# Nanobody mutations against a Nostoc dioxygenase

The target is an Fe2OG dioxygenase domain-containing protein from Nostoc sphaeroides.

Target sequence: MELGFVKKRIEKFVDIKFNSVLANLYRDGSDSNGWHSDNEKELGENPIIASLSLGASRKFKLRNNRNGENIDLILENGSLLIMAGSTQTYWKHTVPKTRQNVSPRINLTYRVVNNLNP

Starting nanobody, numbered sequentially: EVQLVESGGGLVQAGGSLGLSCSASGLSYFSPLQGWYRQAPGKQREFVARILDNSYTIYADTVKGRFTISRDNAKNTVYLQMNSLKPEDTAVYYCSSALIINEEYWGQGTLVTVSS

Co-folded model of the target and the binder:
């Protein structure tokens, strides 16, 4: 699967052109991403985040900052997660460590970074 | 548990207008990818409109300029305003919600009938 084709399909689906991609490698179960929100200033208010998972499946958890609601997902090879609206304001997310023997995973996070303007 | 409930369907004359709504429960202050699809008798379900937020909306070519999708985040409700309705708009309309593409939650549907 050609990554340029995938990016174009994502952009057509959401009608947004992404100008940034962040790649994260999870070599095994000990690699993780702690609880956080994608709320950096340069992303603006209500950022649209497209996250493409490649390789091994990993848990992905969201937790509501105000009421503690939880959403548990498994991000499998080829899955495309879309986060939009006020998600980064009211929810944190994580890819927890696992003791299971898992193969590597790459995550591609497509974003619009606004620091290109004055 | 996410539950989607559509309302607003009914019978309307060609050229008329109808507003649909889709209320979601189980997701507080959460803005998943949401949309409307429709299925006419004997046809496959087809895309109508999609919303990420009120600034990012997408429409099928057959409804552009006639239909408007919007969302009220405080009510956790998505709307579809349908104007200039045609008999070919007759279908069961389904609202959808997804965090992961192709893993959608679906409502039960609401029937819209447009008479000539």

All structures and binding effects here are computed, not experimentally observed.

## Y56Q

Q: Is the target predicted to be bound less tightly after Y56Q?

A: Yes, less tightly. In the parent (the best design so far), Tyr56 of CDR2 rests against the target's Ile16 and Ile48. The variant cannot be placed reliably; flexible, polar glutamine may cover these greasy side chains less well than a ring.

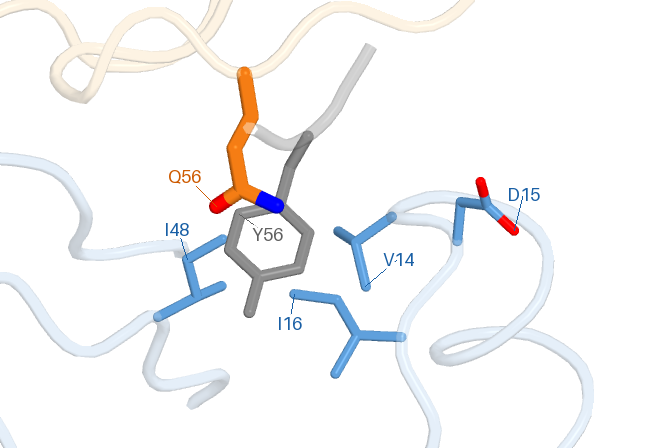
Y56Q near the target's Ile16 and Ile48, with the old side chain gray, the new one orange and target residues blue. Only one of the repeated predictions is pictured each time, with dashes for its possible hydrogen bonds; the description keeps to bonds found in a majority of the models.

## L52F

Q: What's the verdict on L52F?

A: Unfavourable, with weaker predicted binding. Leu52 in CDR2 meets the target's Val14, Ile48 and Ala84. Phenylalanine leaves the binding position uncertain, so shape probably matters here as well as hydrophobicity.

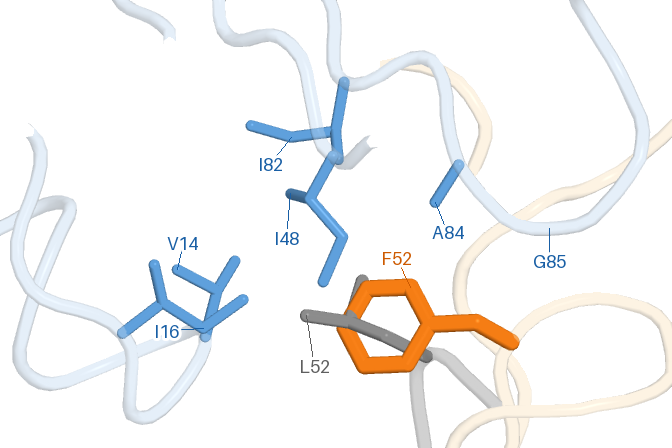
L52F with the target's Val14, Ile48 and Ala84.

## I100F

Q: I100F would impair recognition of the target. True?

A: True, as modelled. Ile100 in CDR3 nestles against the target's Leu73, Leu75 and Leu81. No dependable complex emerges with phenylalanine, whose flat ring may fit these leucines poorly.

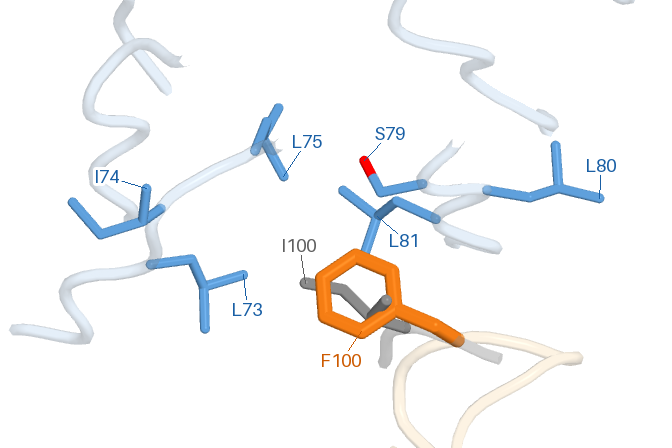
I100F with the target's Leu73, Leu75 and Leu81.

## S31I, R50H, L52G and I101L

Q: Is this variant predicted to strengthen or weaken binding?

A: To weaken it. The parent's Ser31 touches target Gly85, Arg50 touches Phe13, and Leu52 covers a hydrophobic patch. Its Ile101 contacts the target's Phe13, Leu80 and Ile82 and hydrogen-bonds backbone to backbone with Leu80. The variant's placement is unresolved, and no single mutation can be blamed.

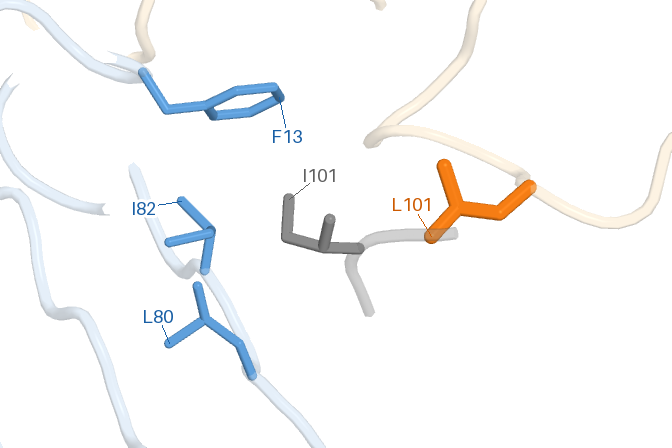
I101L overlaid on the parent's pose, with the target's Phe13, Leu80 and Ile82.

## R50K

Q: Rank R50K against the parent: which binds more strongly?

A: The parent is predicted to. Its Arg50, in CDR2, lies against the target's Phe13. Lysine keeps the charge but gives no reliable pose, suggesting that arginine's flat guanidinium group matters.

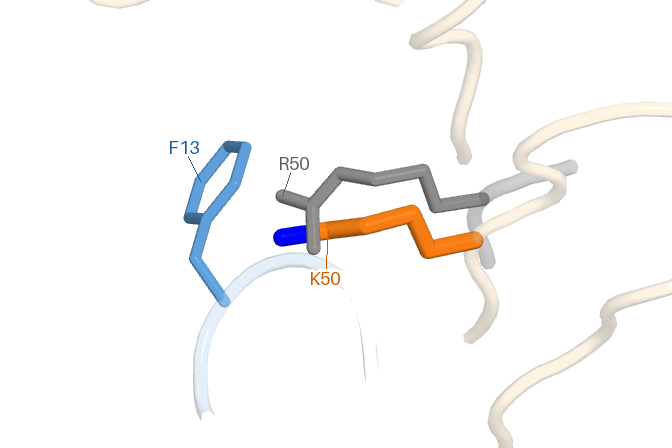
R50K with the target's Phe13.

## R50V

Q: Is the target expected to be bound less tightly after R50V?

A: Yes, less tightly. The variant's docking is uncertain. Valine suits aromatic neighbours chemically, but may be too short to replace the binder's Arg50 against target Phe13.

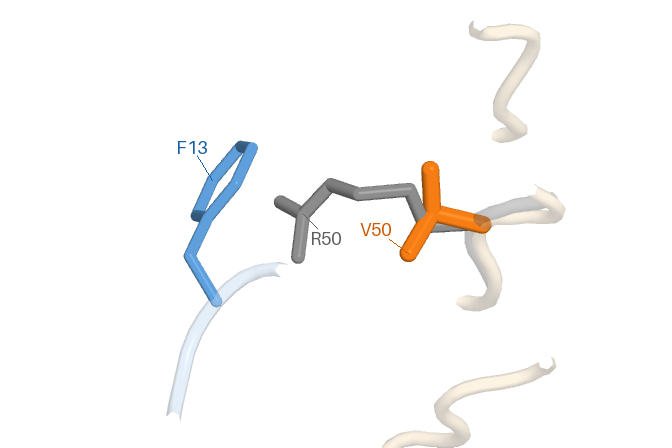
R50V overlaid on the parent's pose, with the target's Phe13.

## Y29I, L33I, I58D and I100N

Q: What's the verdict on these mutations?

A: Unfavourable: predicted binding weakens. The parent's Tyr29 contacts target Tyr90, Leu33 contacts Phe13, Ile58 contacts Val14 and Asp15, and Ile100 meets the leucines. The variant finds no trustworthy pose. Putting aspartate near an acid, or asparagine among leucines, could be costly, but neither is tested alone.

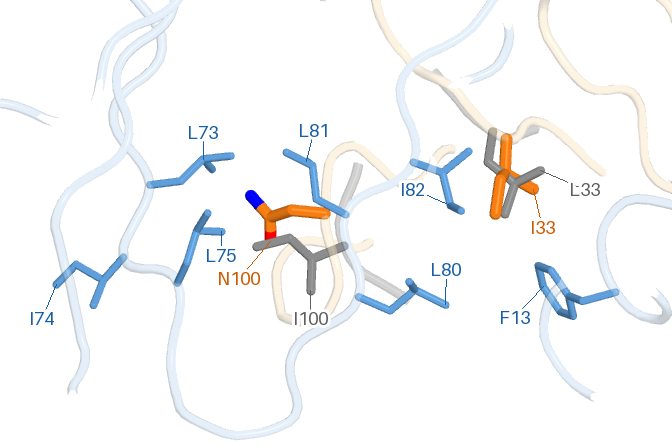
I100N and L33I overlaid on the parent's pose, with the target's Phe13, Leu73, Leu75 and Leu81.

## Y56H

Q: Y56H would impair recognition of the target. True?

A: Not true; predicted recognition improves. The binder's His56 keeps tyrosine's contacts with target Ile16 and Ile48. A smaller ring may fit better, though the unchanged contacts do not explain the gain. This variant becomes the parent.

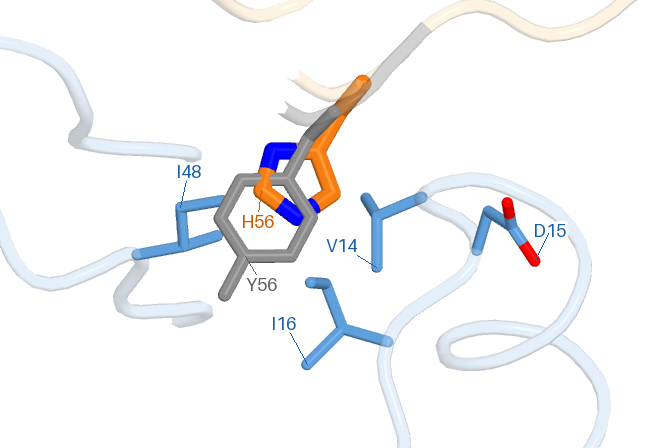
Y56H with the target's Ile16 and Ile48.

## S28R, L52P, D53I and I100L

Q: Is this variant predicted to strengthen or weaken binding?

A: To weaken it greatly. The parent's Ser28 and Asp53 only graze the target, while Leu52 contacts target Val14 and Ile100 the leucines. The variant has no settled placement. Proline could distort CDR2, but the cause is not isolated.

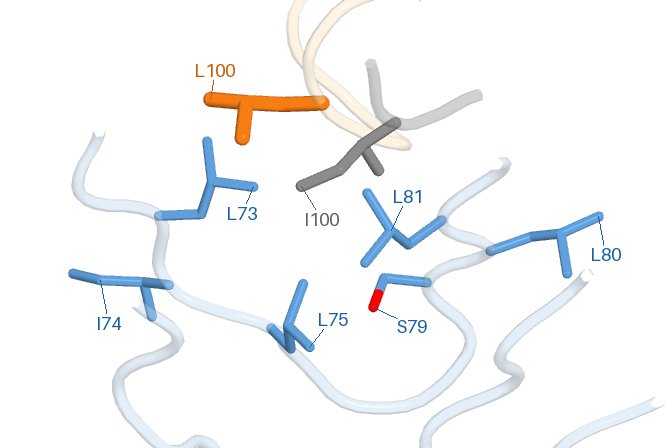
I100L overlaid on the parent's pose, with the target's Leu73, Leu75 and Leu81.

## S31L and L52I

Q: Rank this variant against the parent: which binds more strongly?

A: The variant, by prediction. Binder Ile52 reaches target Val14 and Ile48, where leucine in the parent meets only Val14. Position 31 in CDR1 makes no lasting contact either way. Nearby, binder Tyr29 gains target Trp91 as Phe30 loses it. Isoleucine's branching may help, but the credit is shared, and both mutations carry forward.

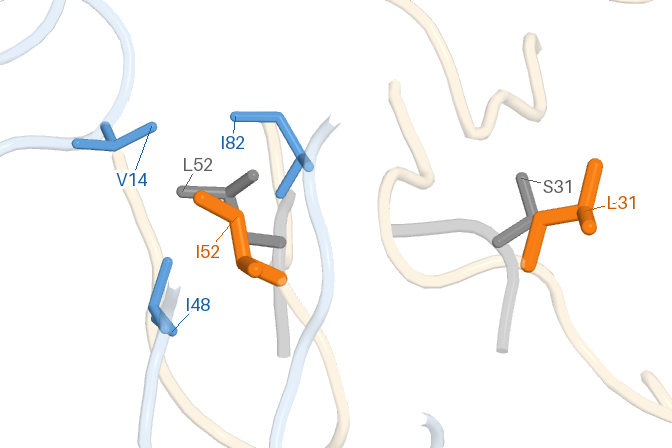
L52I and S31L with the target's Val14, Ile48 and Ile82.

## L33V and L99H

Q: Is the target predicted to be bound less tightly after these mutations?

A: No, about equally tightly. Binder Val33 keeps target Ile82 but loses Phe13. In CDR3, His99 loses target Leu62, keeps Leu73, Leu81 and the backbone link to Ile82, and adds another hydrogen bond to Ile82's backbone. Gains and losses may cancel, and the parent stays.

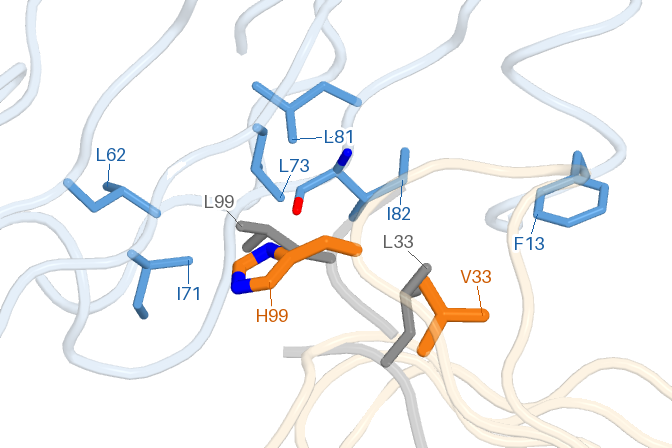
L99H and L33V with the target's Phe13, Leu62, Leu73, Leu81 and Ile82.

## Y29F and D53T

Q: What's the verdict on this pair?

A: Unfavourable, with weaker predicted binding. Binder Phe29 retains target Ile71 and Trp91 but loses Glu69. The parent's Asp53 touches target Ala84 and hydrogen-bonds to Gly85 and Ser86, whereas threonine merely brushes Gly85. Either loss could contribute.

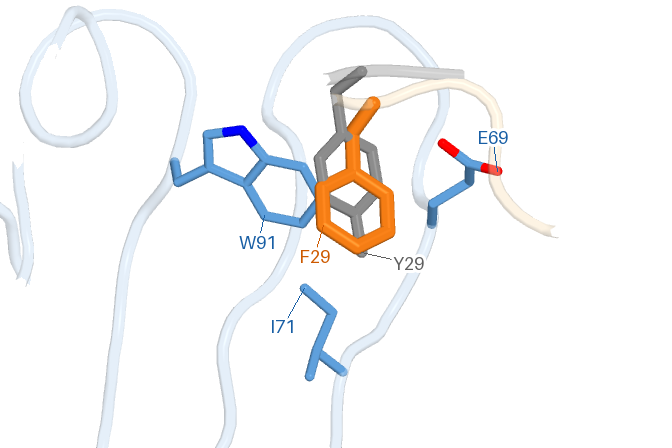
Y29F with the target's Glu69, Ile71 and Trp91.

## D53W

Q: D53W would impair recognition of the target. True?

A: True, as modelled. Binder Trp53 leans on target Gly85 but forfeits aspartate's hydrogen bonds, and binder His56 loses its bond to the backbone of target Val14. The target loop around Gly85 seems to suit a small hydrogen-bond acceptor better than a bulky ring.

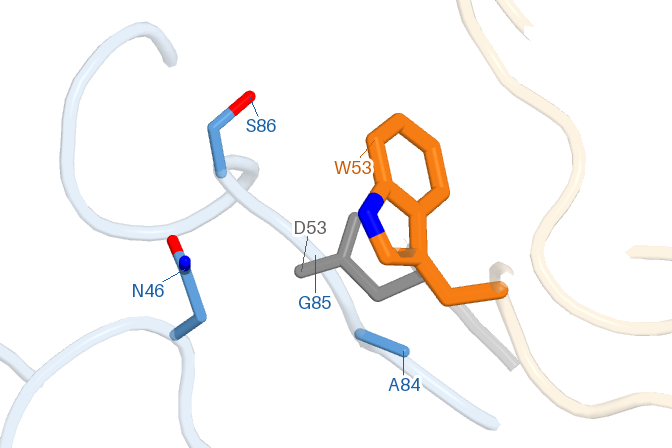
D53W with the target's Ala84, Gly85 and Ser86.

## S28T, F30E, L33V and I58V

Q: Is this variant predicted to strengthen or weaken binding?

A: To strengthen it. Binder Thr28 keeps serine's hydrogen bond to target Glu69 and adds packing against it, while Tyr29 gains target Leu62 and a hydrogen bond to Thr87. Position 30 has no stable contact before or after. Binder Val33 loses target Phe13, Val58 loses Val14, and Asp53 loses its bonds to Ser86. Gains in CDR1 may outweigh these losses, and all four mutations carry forward.

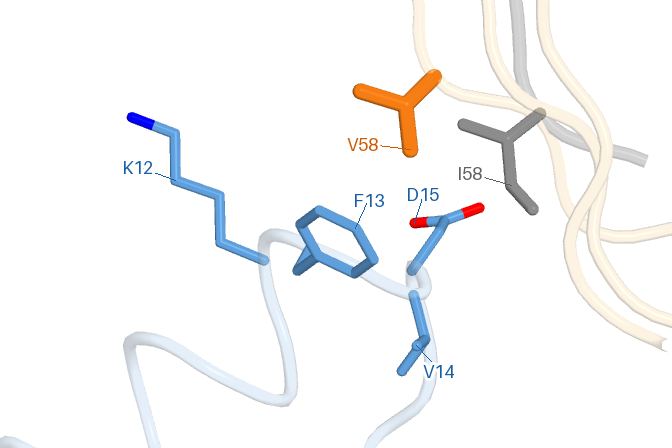
I58V with the target's Lys12, Phe13, Val14 and Asp15.

## Y29S and I52F

Q: Rank this variant against the parent: which binds more strongly?

A: The parent, by a large predicted margin. Binder Ser29 loses tyrosine's contacts with target Leu62, Ile71, Thr87 and Trp91. Binder Phe52 adds target Phe13 and Ile82 to Val14 and Ile48, but more contacts need not mean a better fit. Since L52F also fared poorly, both mutations are suspects.

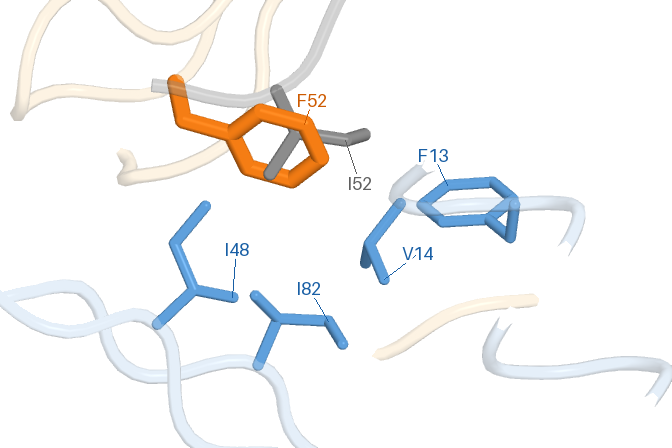
I52F with the target's Phe13, Val14, Ile48 and Ile82.

## R50M, I52L, D53E and H56R

Q: Is the target expected to be bound less tightly after these mutations?

A: Yes, much less tightly. The parent's Arg50 and His56 hydrogen-bond to the target backbone at Phe13 and Asp15 respectively, Ile52 contacts target Val14 and Ile48, and Asp53 touches Ala84. With CDR2 so extensively changed, no credible pose remains to show which mutation matters.

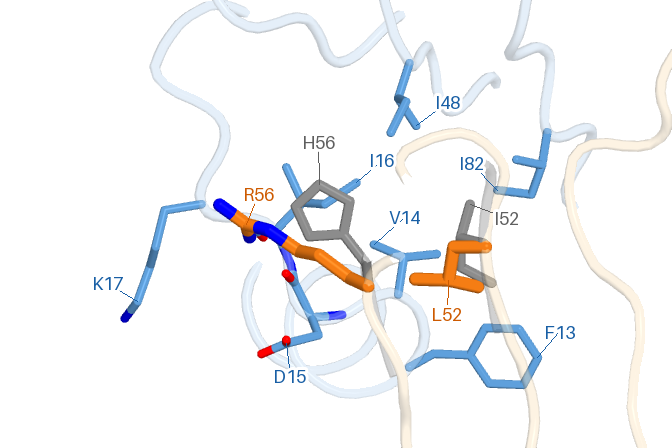
I52L and H56R overlaid on the parent's pose, with the target's Val14, Asp15, Ile16 and Ile48.

## P32Y

Q: What's the verdict on P32Y?

A: Favourable: predicted binding improves. Binder Tyr32 gives up proline's contacts with target Ile82 and Ala84 and forms no persistent replacement. Binder Tyr29 also loses contacts, but Thr28 gains target Trp91, and Glu30 gains a salt bridge to target Arg66 and a hydrogen bond to Trp91. Removing proline probably lets CDR1 rearrange. This variant becomes the parent.

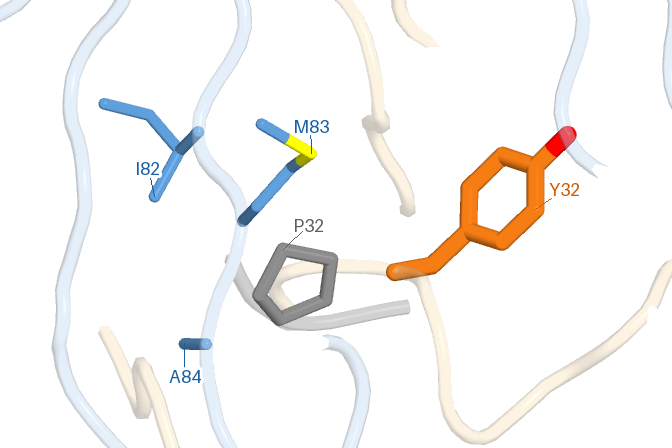
P32Y with the target's Ile82, Met83 and Ala84.

## T28N and L31I

Q: These mutations would impair recognition of the target. True?

A: Not true; predicted recognition stays about steady. Binder Ile31 keeps leucine's contacts with target Thr87 and Trp91, while Asn28 loses the bond to target Glu69. Binder Glu30 trades target Arg66 and Trp91 for a hydrogen bond to Ser86, so CDR1 may have comparable alternative arrangements. The parent stays.

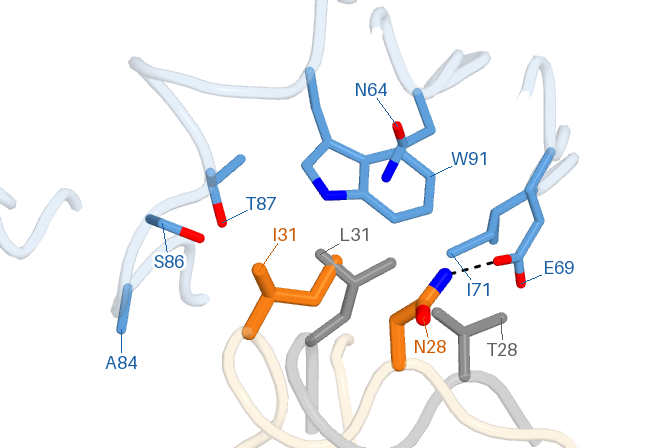
L31I and T28N with the target's Glu69, Thr87 and Trp91.

## The resulting design

The best design carries S28T, F30E, S31L, P32Y, L33V, L52I, Y56H and I58V. It is predicted to bind far better than the start, with a confidently modelled interface.

Final sequence: EVQLVESGGGLVQAGGSLGLSCSASGLTYELYVQGWYRQAPGKQREFVARIIDNSHTVYADTVKGRFTISRDNAKNTVYLQMNSLKPEDTAVYYCSSALIINEEYWGQGTLVTVSS

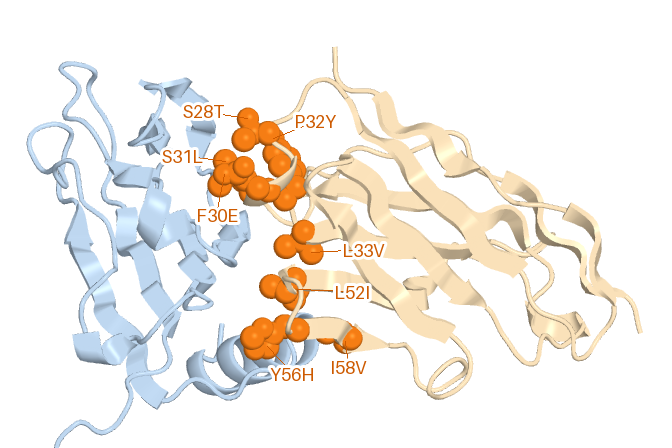
The final complex, with the target pale blue, the binder pale orange and side chains that differ from the start as orange spheres.

## What this target wants

The predictions favor aliphatic side chains in CDR3. Binder Leu99, Ile100 and Ile101 cover the target's Phe13, Leu73, Leu75, Leu80, Leu81 and Ile82, while positions 99 and 101 pair with the target's backbone. Histidine appears tolerated at 99.

In CDR2 they favor arginine at 50 against target Phe13, isoleucine at 52 against Val14 and Ile48, aspartate at 53 beside Gly85, and histidine at 56 against Ile48.

In CDR1 they favor tyrosine over proline at 32. The accompanying residues, never changed singly, are threonine at 28 near target Glu69, glutamate at 30 near Arg66, and leucine or isoleucine at 31 against Thr87 and Trp91.

The predictions argue against phenylalanine at binder positions 52 and 100, lysine or valine at 50, tryptophan at 53 and glutamine at 56. Every variant replacing binder Tyr29 also fares worse, though always with other mutations present.